The target was Rho-related GTP-binding protein Rho6.

Target sequence: MKERRAPQPVVARCKLVLVGDVQCGKTAMLQVLAKDCYPETYVPTVFENYTACLETEEQRVELSLWDTSGSPYYDNVRPLCYSDSDAVLLCFDISRPETVDSALKKWRTEILDYCPSTRVLLIGCKTDLRTDLSTLMELSHQKQAPISYEQGCAIAKQLGAEIYLEGSAFTSEKSIHSIFRTASMLCLNKPSPLPQKSPVRSLSKRLLHLPSRSELISSTFKKEKAKSCSIM

Starting minibinder sequence: PSQADLDAMELIRLLRNKLRILRKVVAKLGPEPEEIMIVAATLAEVREIIREAIALYPPGNRFRRQLEELLRQLEEIMREFERKTQ

Here is the predicted structure of the unmutated complex.
Amino acid sequence: MKERRAPQPVVARCKLVLVGDVQCGKTAMLQVLAKDCYPETYVPTVFENYTACLETEEQRVELSLWDTSGSPYYDNVRPLCYSDSDAVLLCFDISRPETVDSALKKWRTEILDYCPSTRVLLIGCKTDLRTDLSTLMELSHQKQAPISYEQGCAIAKQLGAEIYLEGSAFTSEKSIHSIFRTASMLCLNKPSPLPQKSPVRSLSKRLLHLPSRSELISSTFKKEKAKSCSIM
Amino acid sequence: PSQADLDAMELIRLLRNKLRILRKVVAKLGPEPEEIMIVAATLAEVREIIREAIALYPPGNRFRRQLEELLRQLEEIMREFERKTQ
């Protein structure tokens, strides 16, 4: 009996952060991927961090996935998830045009404020609803229609997103895997930066930028407005 | 000691201090969702920093051994955090 060689090591890592309105389809997409992943850290009401592995034609990719709450209640803490992300996946529901308005106003603004140089991918969720009769009738009643593929591409251009991708967690698991495979390929095709002069110093700087003791202890009750002082 | 050694020693010093603080914060963790989220995100980011630091050194390196011990300590803190936030 021939012994197999040891498995190939993981070749590359990408950190992807998913943002978008509540119930837009983010969590359903991650549930498709969860069949191949395990949770590393979670806060049951706020966010989950997963590691998933995908294989491409050329290599294995390990994805660090950050599913964030879209609730405005978490606006002041959600940005901690953006740190050192390779891409932000901005998600919307193609059957709810108001989620496009949120993408163009709230989410674009937050991304520009906290990670302006990070690539953004626009993700249209729930594409199965384009052919759902009750959805079409409800939208027609309001003189609306589901967002088309061409409209998604135009919205991505307006946002400054690198690409528009879409799919359905309910009817096409392949579309979900394709979204994340494409996202990982874009992250890996990034031109190499100049070699770091001191990667250890870079890690020390990242560590020092994390919340201090006082920020960890008091932040639950502070509404840290960017420029507000309690005495000003 | 080389400049590279001094940089590694400083990172390890900073990590030890951060873990000491995080252990105390998790021990006194309250129920507020913002506190839980900030602590969870901080724990996860420190874990990534330690993993990246470990990858900079070959097996058996003295700094790598210290970083691997810090990773074990962080994982204990994260288990306590998970227990408290179920």

Every structure and outcome here came from a computer prediction, with no experiment behind it.

## Variant 1: Phe81Val

Phe81Val, in the binder's third helix, was predicted to leave binding about the same. The phenylalanine ring had rested against target Val43, which the shorter valine only grazed. Elsewhere, binder Thr42 picked up a contact with target Leu216. The ring seemed to contribute little that could not be made up, and the starting design remained the running best.

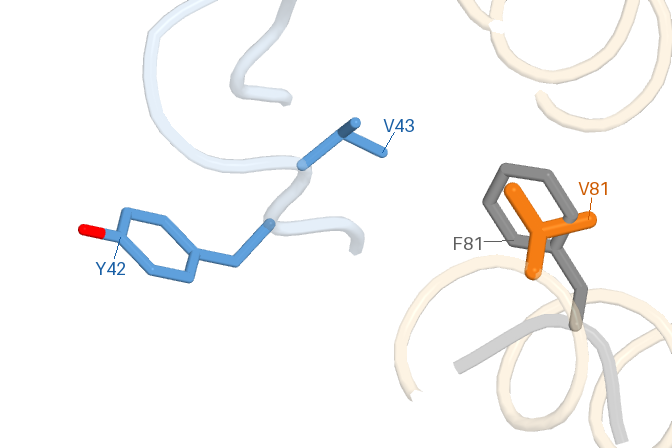
Phe81Val near target Tyr42 and Val43, with the old side chain in gray, the new one in orange and target residues in blue. These views use one predicted model apiece and draw its polar contacts as dashes; the description keeps to bonds found in a majority of the models.

## Variant 2: Met78Tyr and Thr85Met

Together, Met78Tyr and Thr85Met made no appreciable difference to predicted binding. Both sat in the third helix, where Met78 had brushed target Glu40 and Thr41, and Thr85 had brushed target Pro44. The new tyrosine settled against target Tyr42, but the new methionine found no lasting partner, and binder Met37 lost target Tyr74. The pair was not kept.

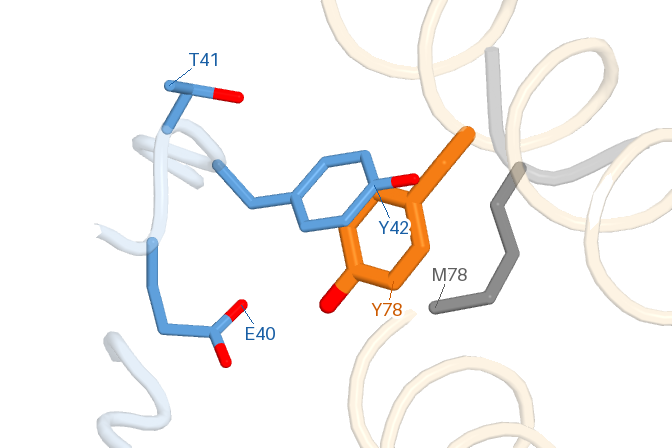
Met78Tyr beside target Glu40, Thr41 and Tyr42.

## Variant 3: Glu34Gln

Glu34Gln, early in the second helix, was predicted to strengthen binding. The glutamate had leaned on target Val77, whereas the glutamine lay against target Tyr74 and hydrogen-bonded to the backbone of Tyr73. An amide can donate a hydrogen bond where a charged carboxylate cannot, which may explain the gain. Binder Ile38 also traded target Leu80 for Ser219. This variant became the running best.

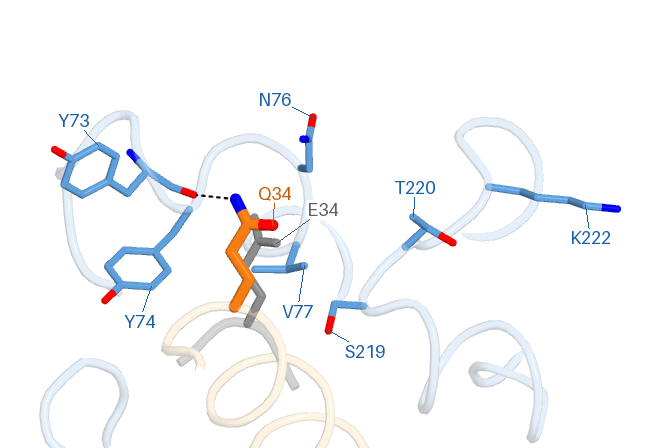
Glu34Gln with target Tyr73, Tyr74, Asn76 and Val77 among the surrounding residues.

## Variant 4: Leu14Ile

In the first helix, Leu14Ile was predicted to weaken binding. The leucine had nestled against Ser204 and Leu208 on a target helix. With isoleucine, which branches closer to the backbone, the binder could not be placed reliably, so there were no trustworthy new contacts to explain the result. Leucine stayed in the running best.

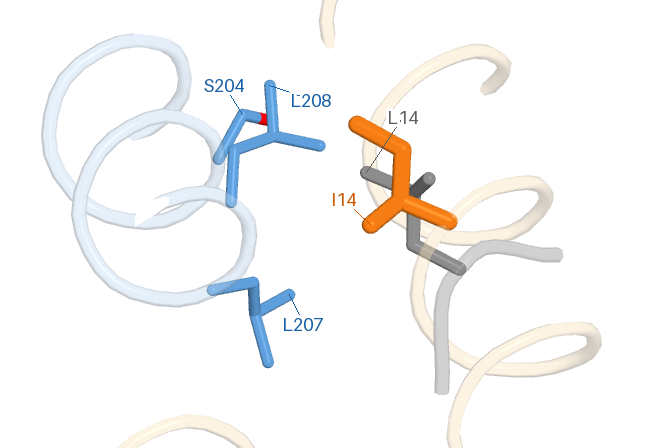
Leu14Ile near target Ser204, Leu207 and Leu208.

## Variant 5: Ala44Leu

Predicted binding held roughly steady with Ala44Leu. This second-helix alanine had touched target Phe47, Asn49 and Trp66, and the leucine retained Asn49 and Trp66. Binder Pro33 lost target Tyr74, and binder Met37 lost target Arg78. The larger side chain apparently fitted without adding useful packing, and it was not carried forward.

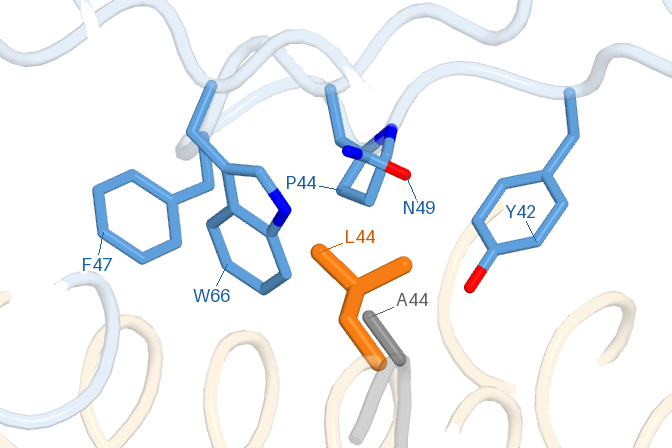
Ala44Leu with target Phe47, Asn49 and Trp66 among its neighbours.

## Variant 6: Ala41Tyr

Ala41Tyr, also in the second helix, was predicted to have little effect on binding. Alanine had reached only target Leu80, while tyrosine spread across target Phe47, Trp66, Leu80, Leu210 and Pro211. However, binder Gln34 lost its hydrogen bond to the target Tyr73 backbone, and binder Met37 lost target Arg78. Those losses may have cancelled the extra packing. The running best was unchanged.

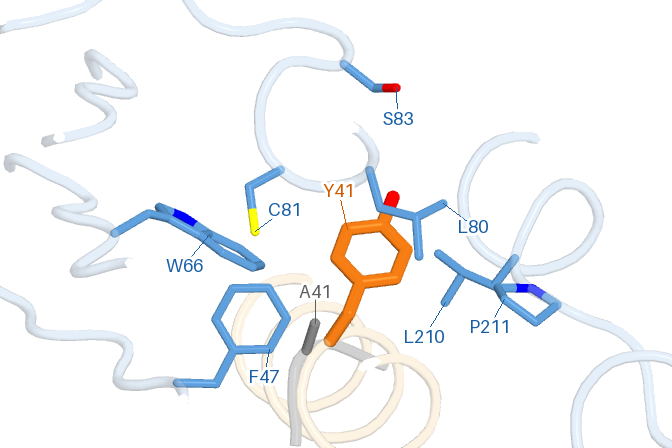
Ala41Tyr among target residues including Phe47, Trp66, Leu80, Leu210 and Pro211.

## Variant 7: Ala41Met

Ala41Met was predicted to strengthen binding greatly. Where alanine had touched target Leu80, the long, flexible methionine lay against target Glu215, and the whole binder sat differently.

Its first helix now engaged target Asp84 through a salt bridge from Arg13, packing from Leu14 and a hydrogen bond from Asn17. Binder Ile21 left target Arg213 for Leu80, Ser83 and Tyr114, while binder Asp7 and Lys18 gave up hydrogen bonds to target Ser198 and the Pro211 backbone, respectively.

Since tyrosine had not helped, bulk alone was an unlikely explanation. The gain probably came from the new arrangement more than from methionine's own contact. This became the running best.

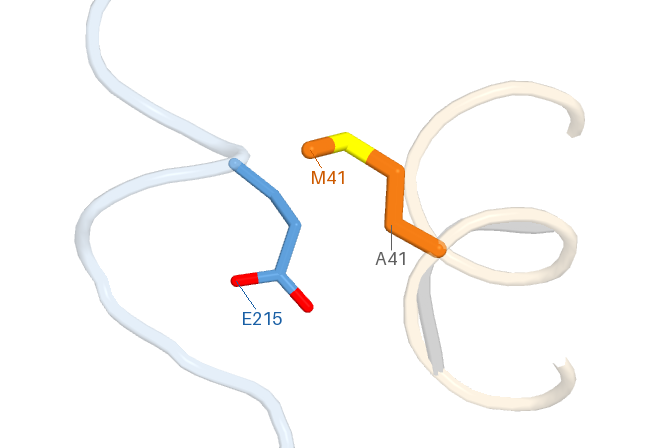
Ala41Met beside target Glu215, with the old binder superimposed on the new pose.

## Variant 8: Arg13Lys and Asn17His

The pair Arg13Lys and Asn17His was predicted to weaken binding sharply. Both original first-helix residues had held target Asp84, and neither replacement kept a stable contact with the target. The binder moved, with its Leu14 leaving Asp84 and its Ile21 returning to target Arg213.

Lysine retains the charge but lacks arginine's broad hydrogen-bonding group, and histidine presents its donors differently from asparagine. Either could have mattered, and both replacements were discarded.

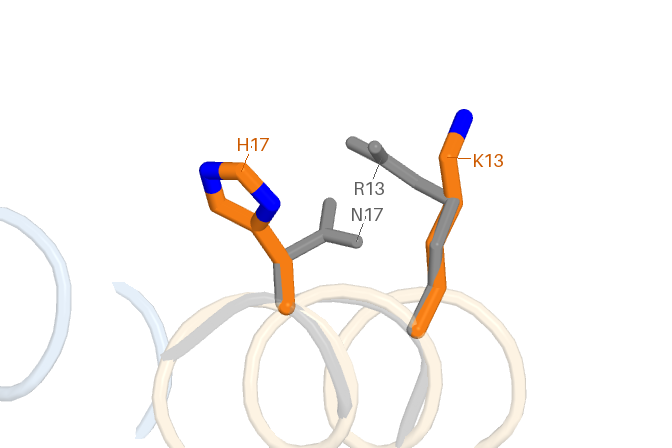
Arg13Lys and Asn17His, with the old binder superimposed on the new pose and no target residue near enough to draw.

## Variant 9: Ile21Trp

A large loss of predicted binding followed Ile21Trp in the first helix. Isoleucine had fitted against target Leu80, Ser83 and Tyr114, but tryptophan ended up against target Ser212 and Arg213. As the binder repositioned, its Arg13, Leu14 and Asn17 all let go of target Asp84. The bulky ring was probably a poor match for the space isoleucine had occupied, and it was not kept.

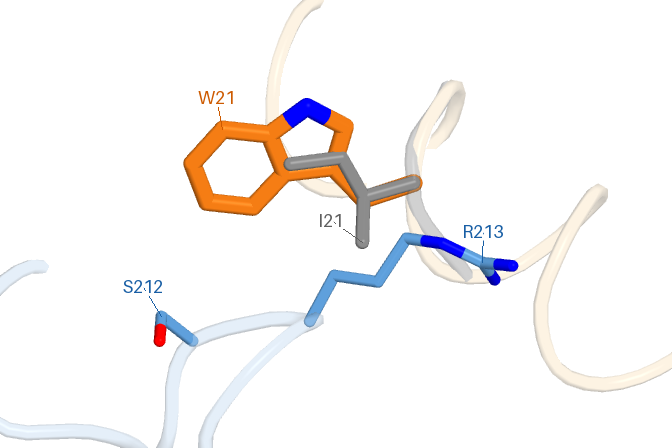
Ile21Trp beside target Ser212 and Arg213, with the old binder overlaid on the new pose.

## Variant 10: Tyr57Gln

Tyr57Gln, in the loop after the second helix, was predicted to weaken binding substantially. Tyrosine and glutamine each only skimmed target Val200, so the local contacts did not explain the result. Nevertheless, the binder slid toward its earlier arrangement and lost its hold on target Asp84. Tyrosine may have supported the binder's own shape, though that was only a guess. The running best kept Tyr57.

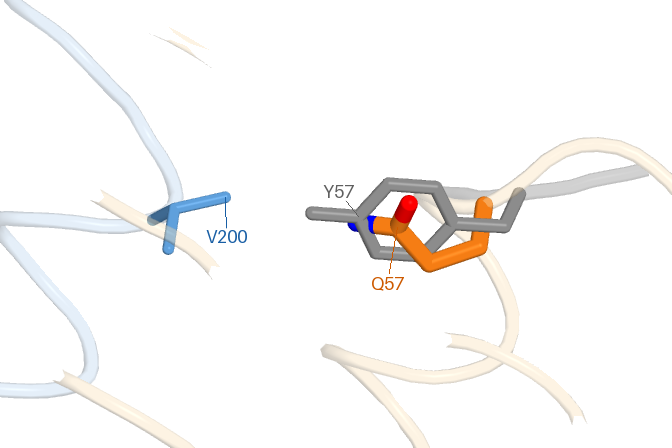
Tyr57Gln near target Val200, with the old binder overlaid on the new pose.

## Variant 11: Ile21Lys

With Ile21Lys, binding was predicted to weaken. The lysine abandoned isoleucine's place against target Leu80, Ser83 and Tyr114 and lay against target Arg213. Again the binder moved and its contacts with target Asp84 disappeared. Taken with the tryptophan variant, this suggested that the site preferred a compact, nonpolar side chain to a bulky or charged one. Ile21 stayed.

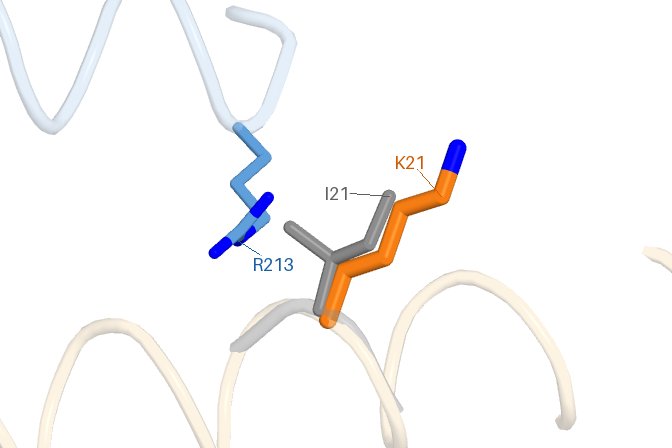
Ile21Lys beside target Arg213, with the old binder superimposed on the new pose.

## Variant 12: Lys18Gln and Arg20Leu

Combining Lys18Gln and Arg20Leu in the first helix was predicted to weaken binding severely. Lys18 had touched target Ser83 and Leu207 and hydrogen-bonded to the Leu210 backbone; glutamine kept only Leu207. Arg20 had hydrogen-bonded to the target Tyr114 backbone, which a leucine side chain cannot do, and Leu20 made no persistent contact.

The binder changed position and released target Asp84. The long, basic side chains may have helped fix the helix in place, although their separate roles were unresolved. Neither replacement was retained.

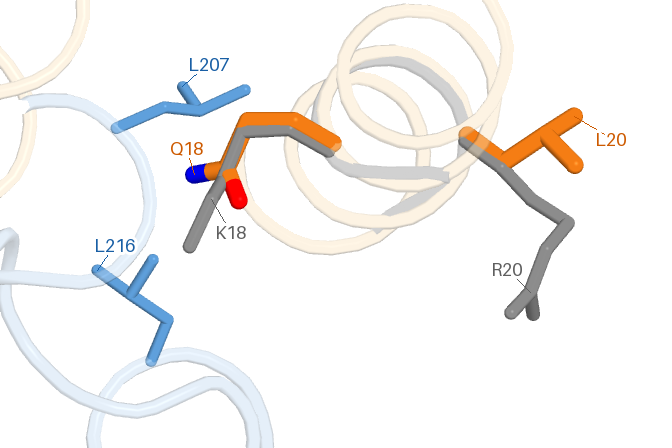
Lys18Gln and Arg20Leu with target Leu207 and Leu216, the old binder overlaid on the new pose.

## Variant 13: Glu35Gln

Glu35Gln, near the start of the second helix, was predicted to strengthen binding. The glutamine preserved glutamate's packing against target Val77 and added a hydrogen bond to the target Tyr73 backbone. As at position 34, a neutral donor seemed to suit this loop better than an acid of similar size. The variant became the running best.

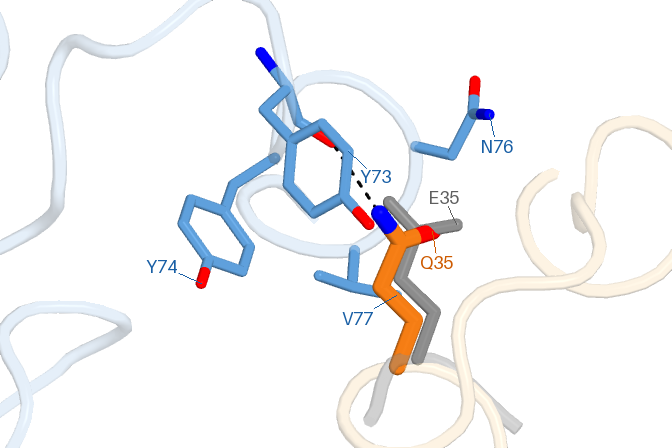
Glu35Gln beside target Tyr73, Tyr74, Asn76 and Val77.

## Variant 14: Asp7Met

Asp7Met left predicted binding essentially where it was. Early in the first helix, aspartate had touched target Val200 and Arg201 and formed a salt bridge with the arginine. Methionine kept only Val200, which binder Leu56 now also reached. The salt bridge therefore looked dispensable, perhaps offset by nonpolar packing. The replacement was not adopted.

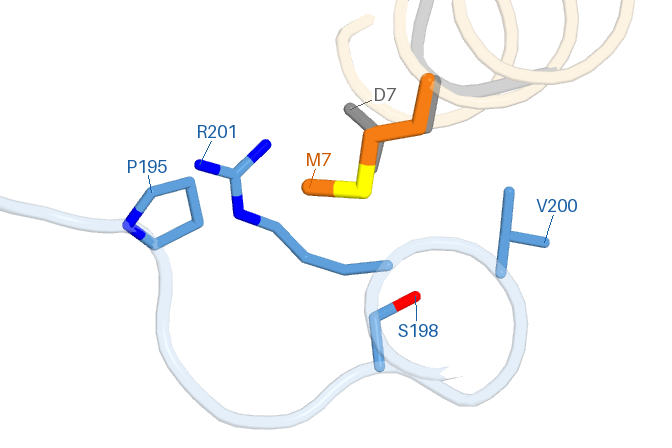
Asp7Met near target Pro195, Ser198, Val200 and Arg201.

## Variant 15: Ala53Leu

Late in the second helix, Ala53Leu was predicted to weaken binding. Alanine had hardly reached target Leu203, and leucine made firm contact with it. Yet binder Leu14 lost target Ser204, and binder Glu32 lost a hydrogen bond to target Tyr73. The added bulk may have nudged the binder away from better contacts, and the running best kept alanine.

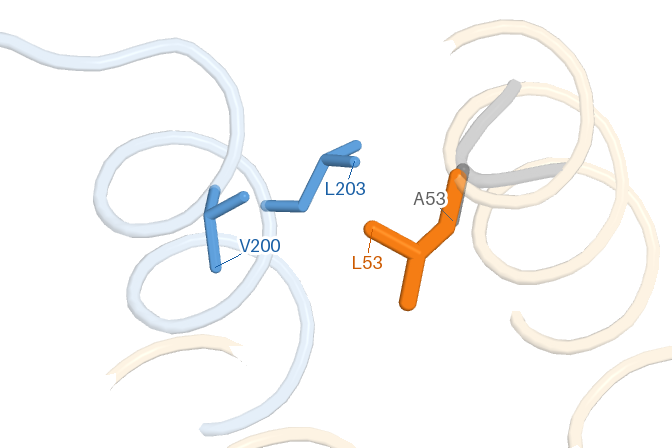
Ala53Leu beside target Val200 and Leu203.

## Variant 16: Asp7Val and Leu14Ile

Asp7Val and Leu14Ile, made together in the first helix, were predicted to strengthen binding. Valine gave up the salt bridge to target Arg201 but still lay against it and Val200. Isoleucine kept leucine's contacts with target Asp84, Ser204 and Leu208 and added Leu207. Binder Lys18 gained hydrogen bonds to target Ser83 and the Leu207 backbone, and binder Leu56 reached target Val200.

Leu14Ile alone had weakened predicted binding, but that was before Ala41Met repositioned the binder. Either the new setting or the accompanying valine could have made the difference, so neither replacement could be credited separately. Both entered the running best.

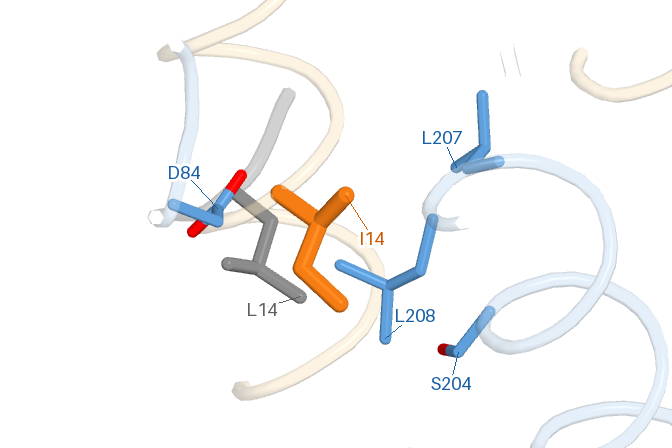
Leu14Ile among target Asp84, Ser204, Leu207 and Leu208.

## Variant 17: Met37Leu

Met37Leu produced no clear change in predicted binding. This second-helix methionine no longer had a consistent partner on the target, and leucine merely grazed target Leu216. Binder Tyr57 lost its contact with target Val200. Position 37 appeared peripheral in this arrangement, and methionine was retained.

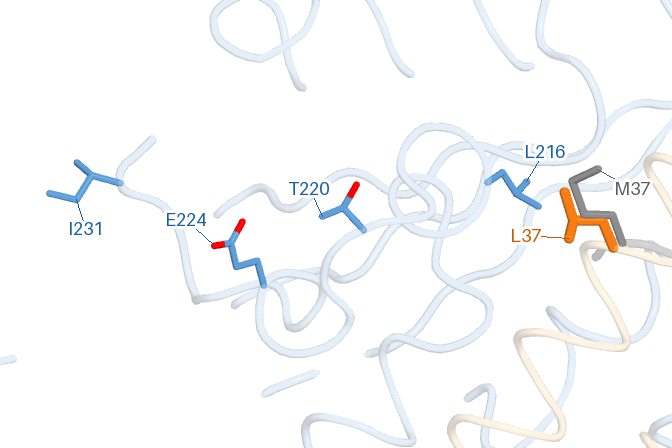
Met37Leu near target Leu216, Thr220, Glu224 and Ile231.

## What the predictions favored

The best design overall was variant 16, carrying Asp7Val, Leu14Ile, Glu34Gln, Glu35Gln and Ala41Met. Its interface was modelled with confidence, and it was predicted to bind far more strongly than the starting design.

Final sequence: PSQADLVAMELIRILRNKLRILRKVVAKLGPEPQQIMIVAMTLAEVREIIREAIALYPPGNRFRRQLEELLRQLEEIMREFERKTQ

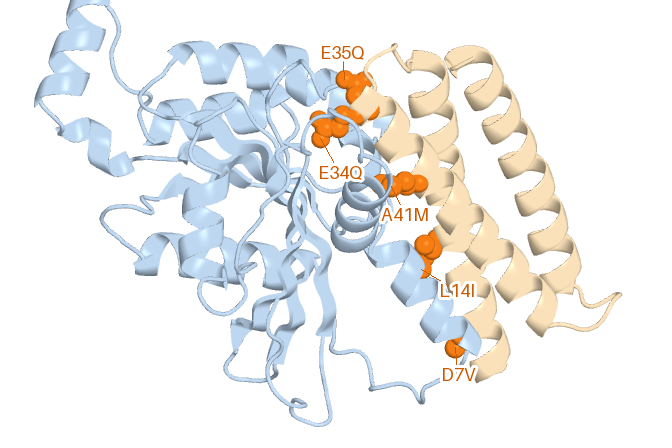
The final complex, with the target in pale blue, the binder in pale orange and side chains that differ from the start as orange spheres.

The predictions favored a binder whose first helix held target Asp84, with arginine at position 13 and asparagine at 17. Methionine at 41 brought about that arrangement, and every large predicted loss afterwards coincided with its disruption. Along the same helix, they favored compact, nonpolar Ile21 against target Leu80 and Tyr114, and Lys18 donating hydrogen bonds to target Ser83 and nearby backbone.

The target helix from Pro199 to Leu208 was met mainly by aliphatic side chains: binder Val7, Leu11, Ile14, Leu15, Val46, Ile49 and Leu56. Salt bridges flanked them, from binder Glu10 to target Arg201 and from binder Glu45 and Glu52 to target Arg206, though these were never varied. At the target loop around Tyr73, neutral glutamines were preferred to glutamates at binder positions 34 and 35.

The predictions argued against tryptophan or lysine at binder position 21, leucine at 53 and glutamine at 57, and against the paired replacements tried at 13 and 17 or at 18 and 20. Extra bulk offered no dependable gain, and the favored side chains were those that added packing or hydrogen bonds while keeping the first helix seated on target Asp84.